# Mutating a minibinder against riboflavin synthase

Target, riboflavin synthase from Planctomycetota: MFTGLVEHLATVAQVLPQPPGKRIEVDAGPVAEGAQIGDSVAINGCCLTVIEIDGQRLSFEAGEETLSRTVLGGLVAGSLVNLERALRAGDRLGGHYVSGHVDALGQLILREEDPPWAKLWFGVPPELTRQMASKGSVTVDGVSLTLVDVQDDRFSVALIPHTLQATTLGSRAIGDRVNIETDLLAKYVQRQLETEDRWSTDKPPAT

Starting binder, 78 residues: HHHHNVDPEAYNELMKLLLRIIRRLHERAERRGVRLPEGERRELRQIVRVLEDIREHSPELAPEISEVLEVAARLLAR

This is the structural model for those sequences.
């Protein structure tokens, strides 16, 4: 599992065909230290497995479904990506629970500067915003963020200076796509409520 | 330097709320004598594994998680 605390802003070294998918090679810097083949790494919040190690360069294989459903399908040499290693036994959960399974693509629709902060608006499919609430959590390109405003087809986040400097979100432009993962427990609650929509008309018992 | 874009206290409070909702939904299903369909049982088993992982890494959430896991175990045993 992951936390959405990006460890390194890395550069894609190469993207090669590996039918039916692609091989993605990343200059992973400190993330490569102590890495082993078979390790899980989140790339822009998408969990992939290390298949080769060459110094600080890690290689991954992405299948057709992953490439079509995430921003990984658009990566090229020189692309910047957020890296996070899978949480190890004994580590504290510093952000929120992040599965590394991308739910949908979002799109940056507005960037409002509020120095030293920035407020970003992302357009998303409406079914995702039903899993969101102000002050809740969302993962954008593997970055754990607190939701500020949630509307029917969009949400906003406020980025602190560190996030702007240390992640891809500092350089995203209007129209850029991003990976979105919603909170797993919020998804589960939504599904349970939809399944049990014939419950009594009474509200849930008080806590 | 150690700052996150996530407020840990707000996250923990939202998670506790979601865990209480889940526990109450599961307790309601238990009181109705519901045996979950296999698809919902698989989903619940996946949620249980995730909650166990979160509990291992989050002392703040561990009490609420443990309560949800107890009810989940009874539902899965039916």
């Amino acid at each position: 599992m992951f936390t959405g605390l990006v460890e390194h802003l890395a550069t894609v070294a190469q993207v090669l065909p590996q039918p039916p998918g692609k091989r993605i090679e990343v200059d992973a810097g400190p993330v490569a230290e102590g890495a082993q083949i078979g390790d899980s790494v989140a790339i822009n919040g998408c969990c992939l497995t290390v298949i080769e190690i060459d110094g600080q360069r890690l290689s991954f294989e992405a299948g057709e479904e992953t490439l079509s459903r995430t921003v990984l399908g658009g990566l090229v040499a020189g692309s910047l990506v957020n890296l996070e290693r899978a949480l190890r036994a004994g580590d504290r959960l510093g952000g929120h629970y992040v599965s590394g399974h991308v739910d949908a693509l979002g799109q940056l629709i507005l960037r409002e500067e509020d120095p030293p902060w920035a407020k970003l608006w992302f357009g998303v499919p409406p079914e995702l915003t039903r899993q969101m609430a102000s002050k809740g959590s969302v993962t954008v390109d593997g970055v754990s963020l607190t939701l500020v405003d949630v509307q029917d087809d969009r949400f906003s986040v406020a980025l602190i200076p560190h996030t702007l400097q240390a992640t891809t979100l500092g350089s995203r432009a209007i129209g850029d796509r991003v990976n979105i993962e919603t909170d797993l427990l919020a998804k589960y609650v939504q599904r349970q409520l939809e399944t049990e929509d014939r419950w009594s008309t009474d509200k849930p018992p008080a806590t | 330097h150690h700052h996150h874009n996530v407020d840990p206290e707000a996250y923990n409070e939202l998670m506790k709320l979601l865990l209480r909702i889940i526990r109450r939904l599961h307790e309601r299903a238990e009181r109705r004598g519901v045996r979950l369909p296999e698809g919902e049982r698989r989903e619940l088993r996946q949620i249980v594994r995730v909650l166990e992982d979160i509990r291992e890494h989050s002392p703040e959430l561990a009490p609420e998680i443990s309560e949800v896991l107890e009810v989940a175990a009874r539902l899965l045993a039916r």

The binder's first two helices lie against a target helix bearing L184, L185, Y188 and V189. Target loops flank this hydrophobic patch, with L87 through Y97 on one side and W199 on the other. All structures and binding outcomes here come from computation, not measurement. Each design is compared with the baseline, the best design up to that point.

## I22M+I47V

I22M+I47V underperforms the starting design in silico. On binder helix 1, I22 packs against target L185, Y188 and V189, and methionine keeps only the last two. On helix 2, shortening I47 loses target L184. Thinner hydrophobic packing may be the cost, from either mutation or both.

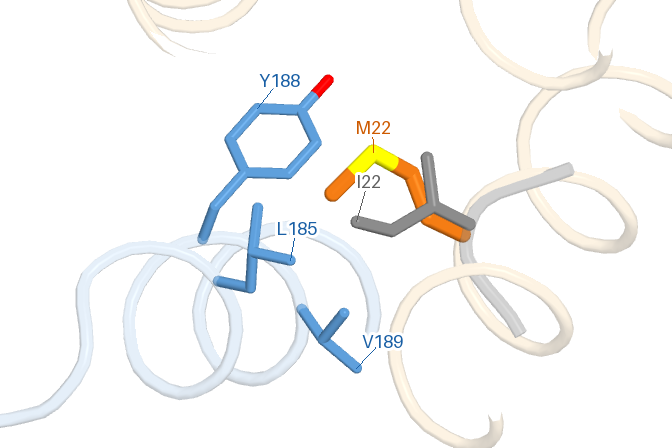
I22M, with the old side chain gray, the new one orange, and target L185, Y188 and V189 blue. In every panel, a dashed line is a polar contact in that particular model; the text counts only contacts that most of the models share.

## N5L+E40D

Predicted binding is essentially unchanged by N5L+E40D, and the baseline stays. In the binder's N-terminal loop, leucine trades N5's hydrogen bonds with target T146, A158 and T163 for contact with G94, suggesting those bonds are dispensable. Binder position 40, on helix 2, only grazes the target with either acid.

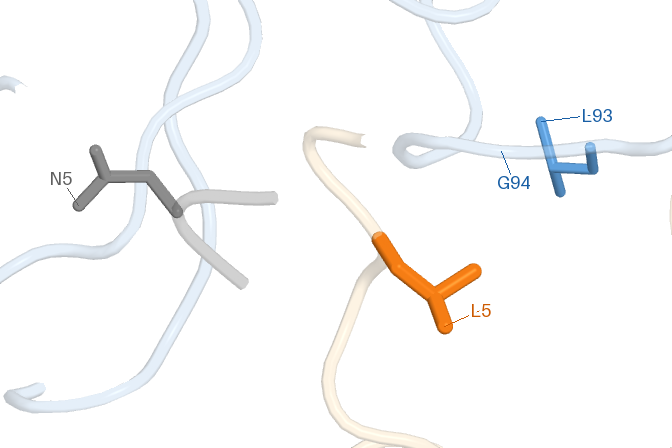
N5L near target L93 and G94, with the old binder laid onto the new pose.

## L25E+E40S

L25E+E40S is predicted to be harmful. L25, on binder helix 1, rests against target L193 and W199. Glutamate meets target Q192 instead and sits close to E196, so charge repulsion and lost packing are plausible causes. E40S removes only a faint contact with target T195.

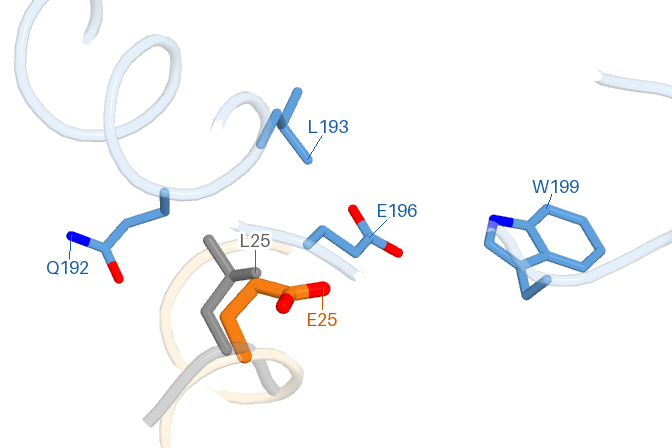
L25E with target Q192, L193, E196 and W199.

## E40T+E56Y

The predicted effect of E40T+E56Y is neutral, and neither is kept. On binder helix 2, T40 remains marginal, while Y56 turns a glancing contact with target A89 into packing. Binder R32 also gains a salt bridge to target E196, but these additions bring no evident benefit.

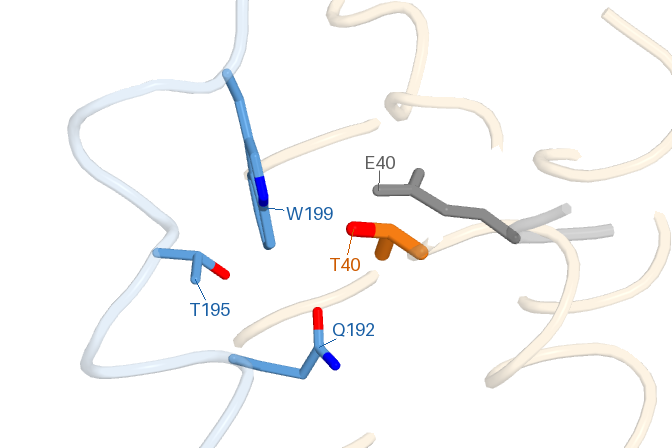
E40T with target Q192, T195 and W199.

## L25M+L51W

Predicted affinity falls sharply with L25M+L51W. Methionine keeps target L193 but exchanges W199 for Q192. On binder helix 2, L51 hardly reaches target L185, whereas tryptophan packs against L185 and Y188. The bulky ring may fit poorly despite its new contacts, though the two mutations cannot be separated.

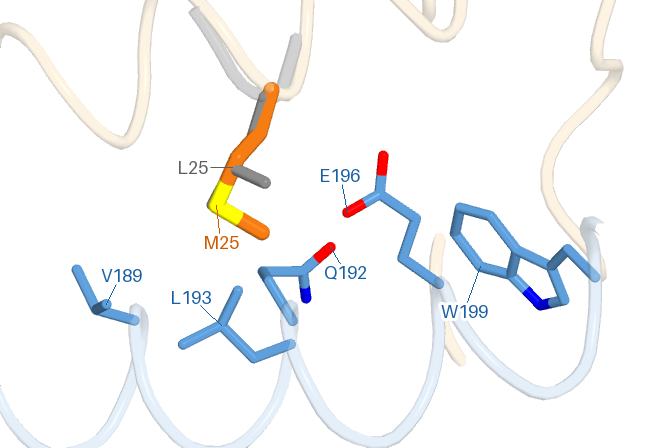
L25M with target V189, Q192, L193, E196 and W199.

## I54N

I54N reduces predicted binding. The isoleucine, on binder helix 2, lies against target Y97, while asparagine only brushes L93 and G95. The pose shifts, and binder Y11 leaves target H96. The ring of target Y97 appears to prefer a hydrophobic neighbor here to a polar amide.

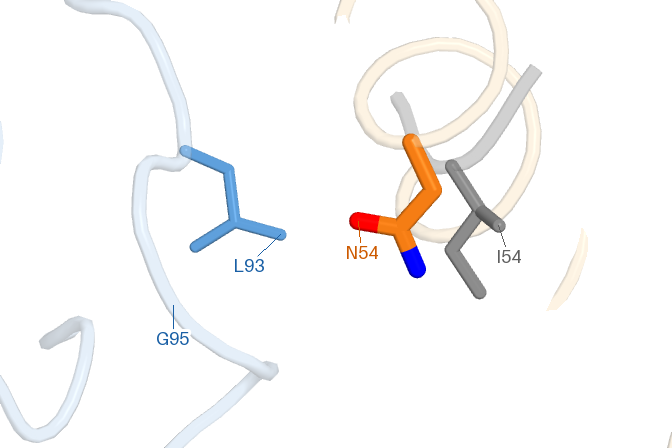
I54N near target L93 and G95, with the old binder laid onto the new pose.

## L25K

Predicted affinity rises with L25K, which becomes the baseline. Where leucine packs against target L193 and W199, lysine keeps W199, reaches E196 and hydrogen-bonds to Q192 and T195. Its hydrocarbon stem can lie along a ring while its amine serves polar partners. A positive charge probably also suits the acidic surroundings, consistent with the result for L25E+E40S.

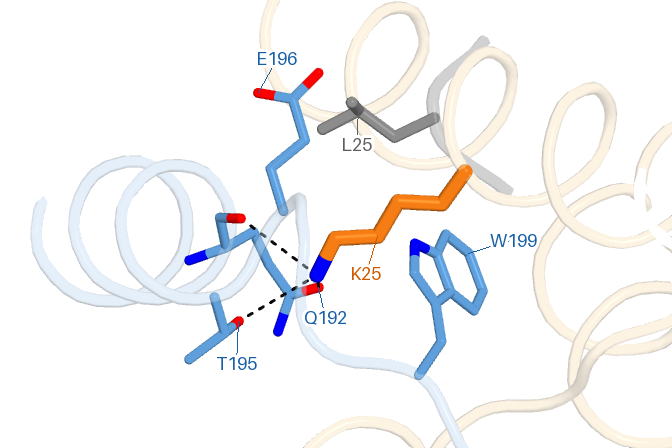
L25K near target Q192, T195, E196 and W199, with the old binder laid onto the new pose.

## H4N+R28I

H4N+R28I underperforms the L25K baseline in silico by a wide margin. In the binder's N-terminal loop, H4 packs against target L5 and S144, while asparagine makes only faint contacts. On helix 1, isoleucine retains R28's contact with target W199 but cannot form its salt bridge to D197. Either loss could matter.

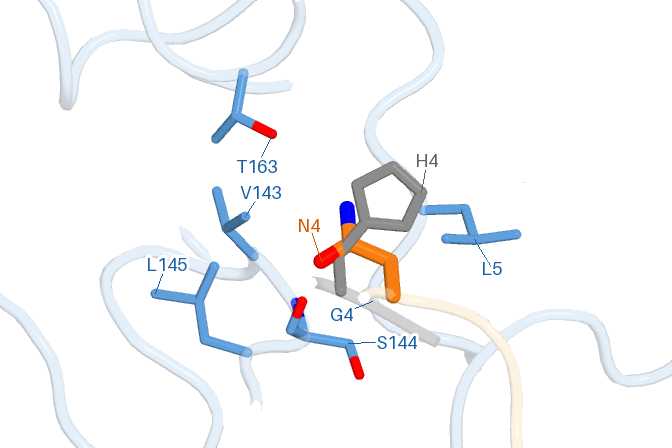
H4N with target G4, L5, V143, S144, L145 and T163.

## L14M+R24K

The predicted effect of L14M+R24K is negative. Both mutations sit on binder helix 1, where methionine gives up L14's packing against target L185 and lysine loses R24's salt bridge to target E196. Preserving charge does not preserve that interaction, perhaps because lysine has less reach than arginine.

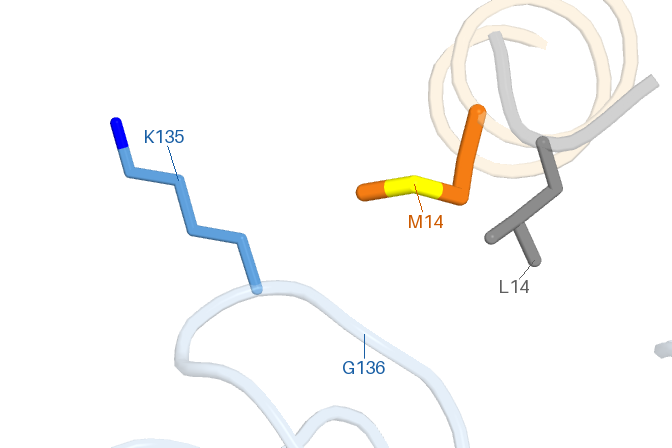
L14M near target K135 and G136, with the old binder laid onto the new pose.

## V6Y+P37Y

V6Y+P37Y is predicted to be very harmful. Both are in binder loops. Y6 stays against target G95 and H96 but loses valine's backbone-to-backbone pairing with G95, though it still hydrogen-bonds there. Y37 abandons proline's place on target R198 and W199 for K203. The binder moves, suggesting that at least one ring is hard to accommodate.

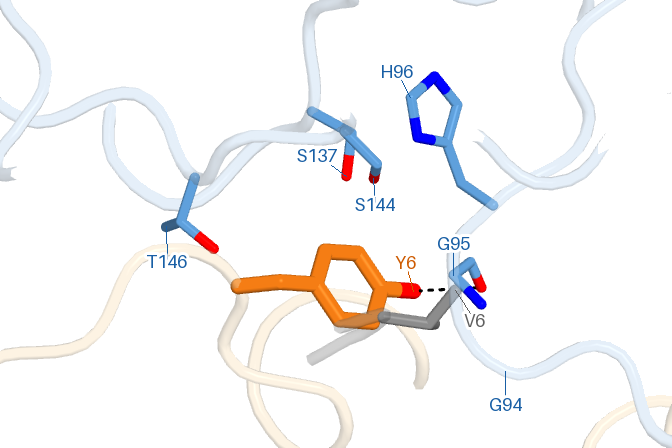
V6Y near target G95, H96 and S144, with the old binder laid onto the new pose.

## I21V+E64V

With I21V+E64V, predicted binding is reduced. On binder helix 1, V21 keeps isoleucine's partners, target Q192 and L193, and position 64 on helix 3 has no lasting target contact either way. These local contacts do not explain the result. Elsewhere, binder K25 loses its hydrogen bond to target T195, and binder E40 its salt bridge to target R198.

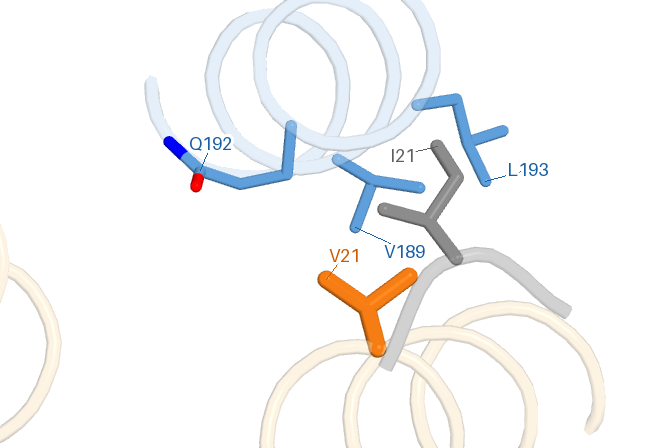
I21V with target V189, Q192 and L193.

## E40Q+H57R

E40Q+H57R underperforms in silico. In this baseline, binder E40 pairs with target R198, a salt bridge that neutral glutamine cannot make. At the far end of helix 2, R57 gains a hydrogen bond to the backbone of target R88 but loses histidine's backbone pairing with L93. The pose shifts, and either mutation could be responsible.

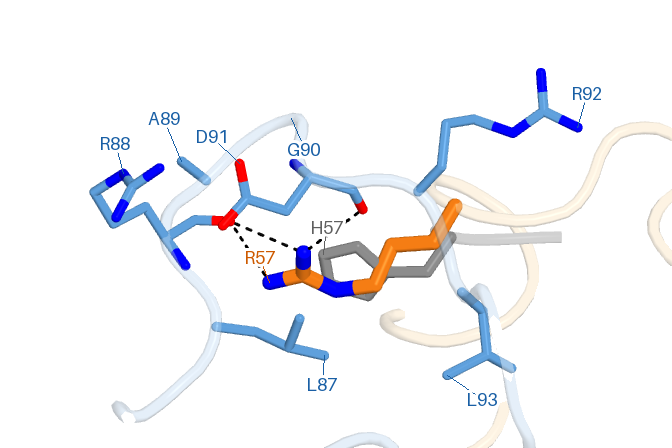
H57R with the target loop from L87 to L93.

## V6H+K25Q

For V6H+K25Q, the predicted effect is strongly negative. Binder H6 hydrogen-bonds to target S137 but loses valine's backbone pairing with G95, and the binder moves. Q25 merely skims the target, giving up lysine's hydrogen bonds to Q192 and T195. Both added bulk at position 6 and the missing amine at 25 may contribute.

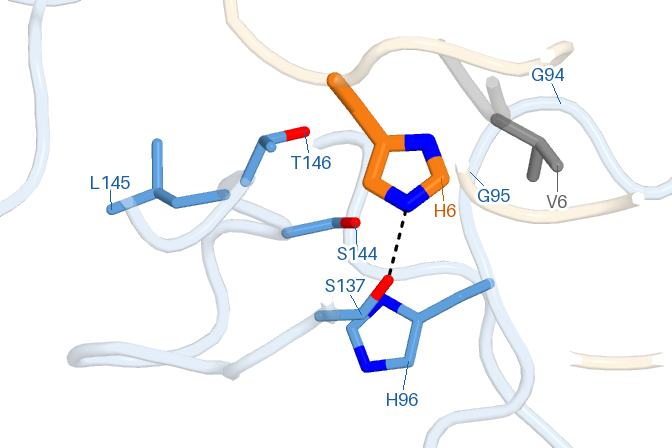
V6H near target G95, H96, S137 and S144, with the old binder laid onto the new pose.

## Y11Q+H57R

Y11Q+H57R outperforms in silico, and both mutations join L25K in the baseline. On binder helix 1, Q11 replaces tyrosine's packing against target L185 with a hydrogen bond to D183. Binder R57 again bonds to the backbones of target R88 and D91, this time keeping the pairing with L93. Arginine's several donors plausibly suit this loop's carbonyls, but neither mutation is tested alone, so the credit belongs to the pair.

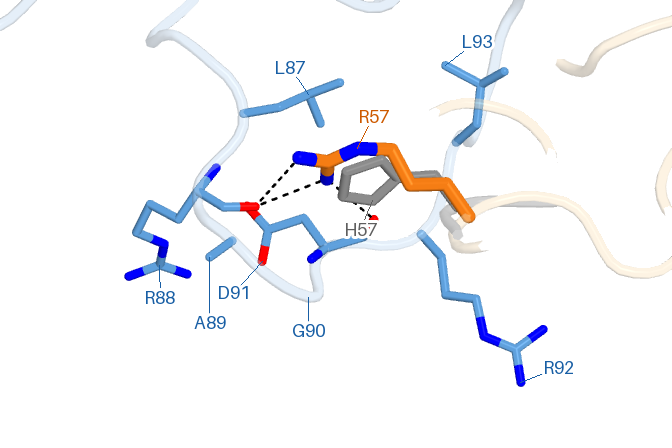
H57R with target L87, R88, D91, R92 and L93.

## N12A+L44I

N12A+L44I is predicted to be harmless but brings no gain, so the baseline stays. Binder position 12, on helix 1, has no persistent target contact before or after. On helix 2, I44 just reaches target Q192, which leucine does not. Both positions appear peripheral.

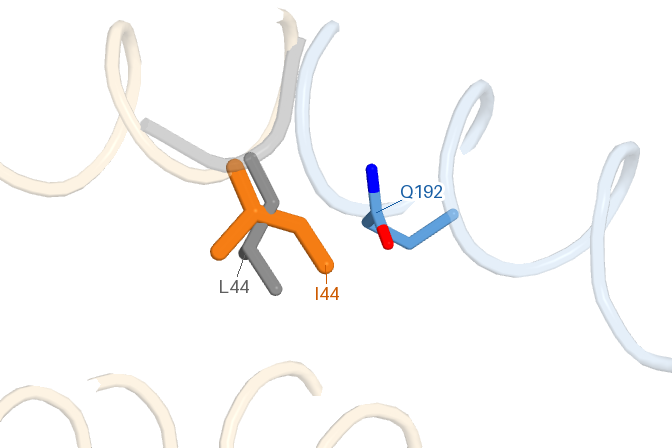
L44I with target Q192.

## E40Q+L44I

Predicted affinity falls steeply with E40Q+L44I. Binder position 40 loses its salt bridge to target R198, the pose shifts, and binder R28 parts from target D197. I44 scarcely meets the target and is tolerated alongside N12A, making E40Q the likelier cause. The earlier tolerance of E40D and E40T fits, since the starting design has no such bridge to lose.

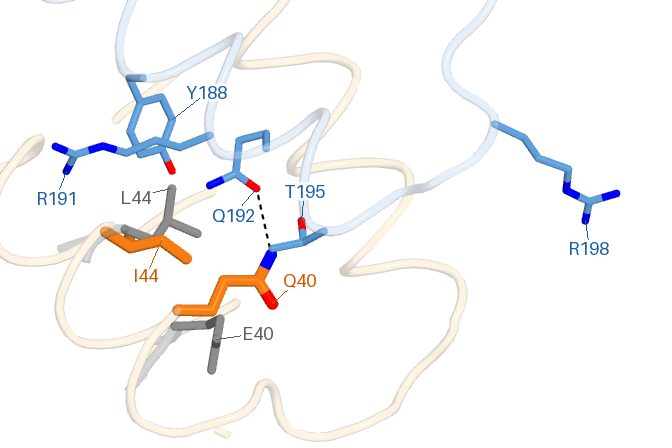
E40Q+L44I with target Y188, R191, Q192, T195 and R198.

## V34L

V34L greatly reduces predicted binding. In the loop between binder helices 1 and 2, both side chains contact target W199. However, the binder repositions, and its distant V6, Q11 and L14 lose contacts with target G95, D183 and L185, respectively. The larger leucine may fit beside the tryptophan only by displacing the rest of the interface.

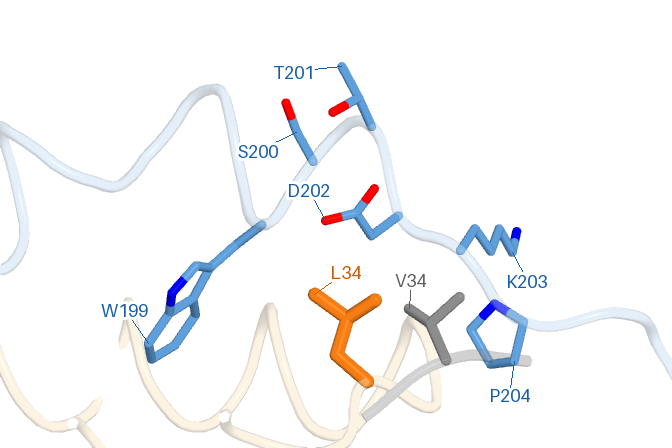
V34L with target W199 through P204.

## I21V+V34L

I21V+V34L underperforms severely in silico. Binder position 21 moves from target Q192 and L193 to V189, while L34 spreads across target W199, S200 and T201. The pose shifts with the same distant losses seen for V34L alone, so that mutation is probably sufficient to explain the outcome.

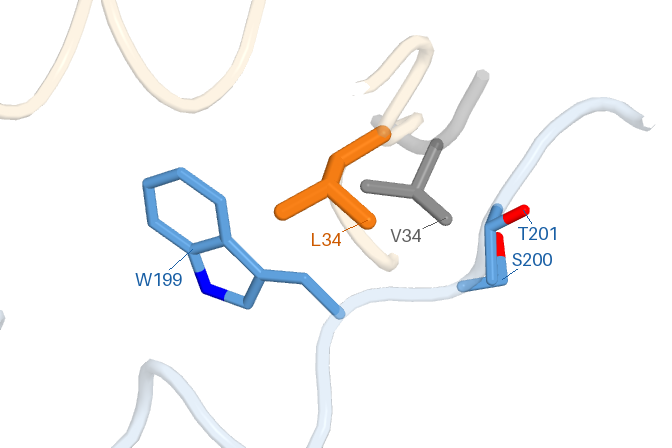
V34L near target W199, S200 and T201, with the old binder laid onto the new pose.

## Y11Q+L25K+H57R

The best design carries Y11Q+L25K+H57R. Its predicted binding is greatly improved over the start, and its interface is modelled with confidence.

Final binder: HHHHNVDPEAQNELMKLLLRIIRRKHERAERRGVRLPEGERRELRQIVRVLEDIRERSPELAPEISEVLEVAARLLAR

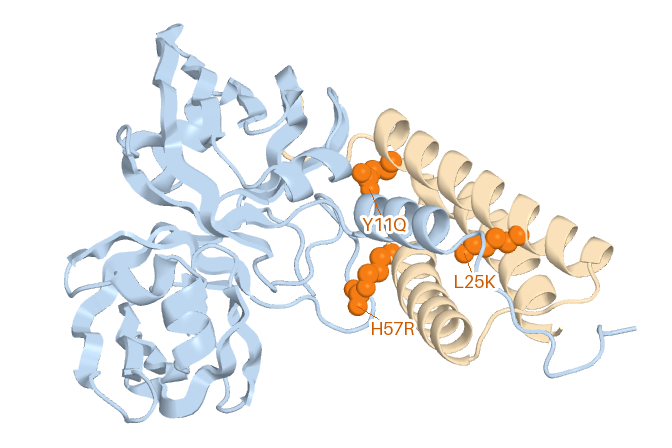
The final complex, with the target pale blue, the binder pale orange and the mutated side chains as orange spheres.

## What this target wants from a binder

The predictions favor a hydrophobic center. Binder L14, M15, L17, L18, I21 and I47 cover the target helix from L185 to L193, while binder V50 and I54 meet target Y97.

Toward target W199, they favor matched charges and a snug loop. Lysine at binder position 25 is the clearest single gain, bonding to target Q192 and T195. Binder R24, R28 and E40 pair with target E196, D197 and R198, respectively, and compact V34 and P37 sit against the tryptophan. At the other end, Q11 and R57 are favored together, hydrogen-bonding to target D183 and the loop around D91.

The predictions argue most directly against leucine at binder position 34 and asparagine at 54. Paired mutations also suggest avoiding an acid at 25, large rings at 6, 37 or 51, and substitutions that break the salt bridges, however conservative they look.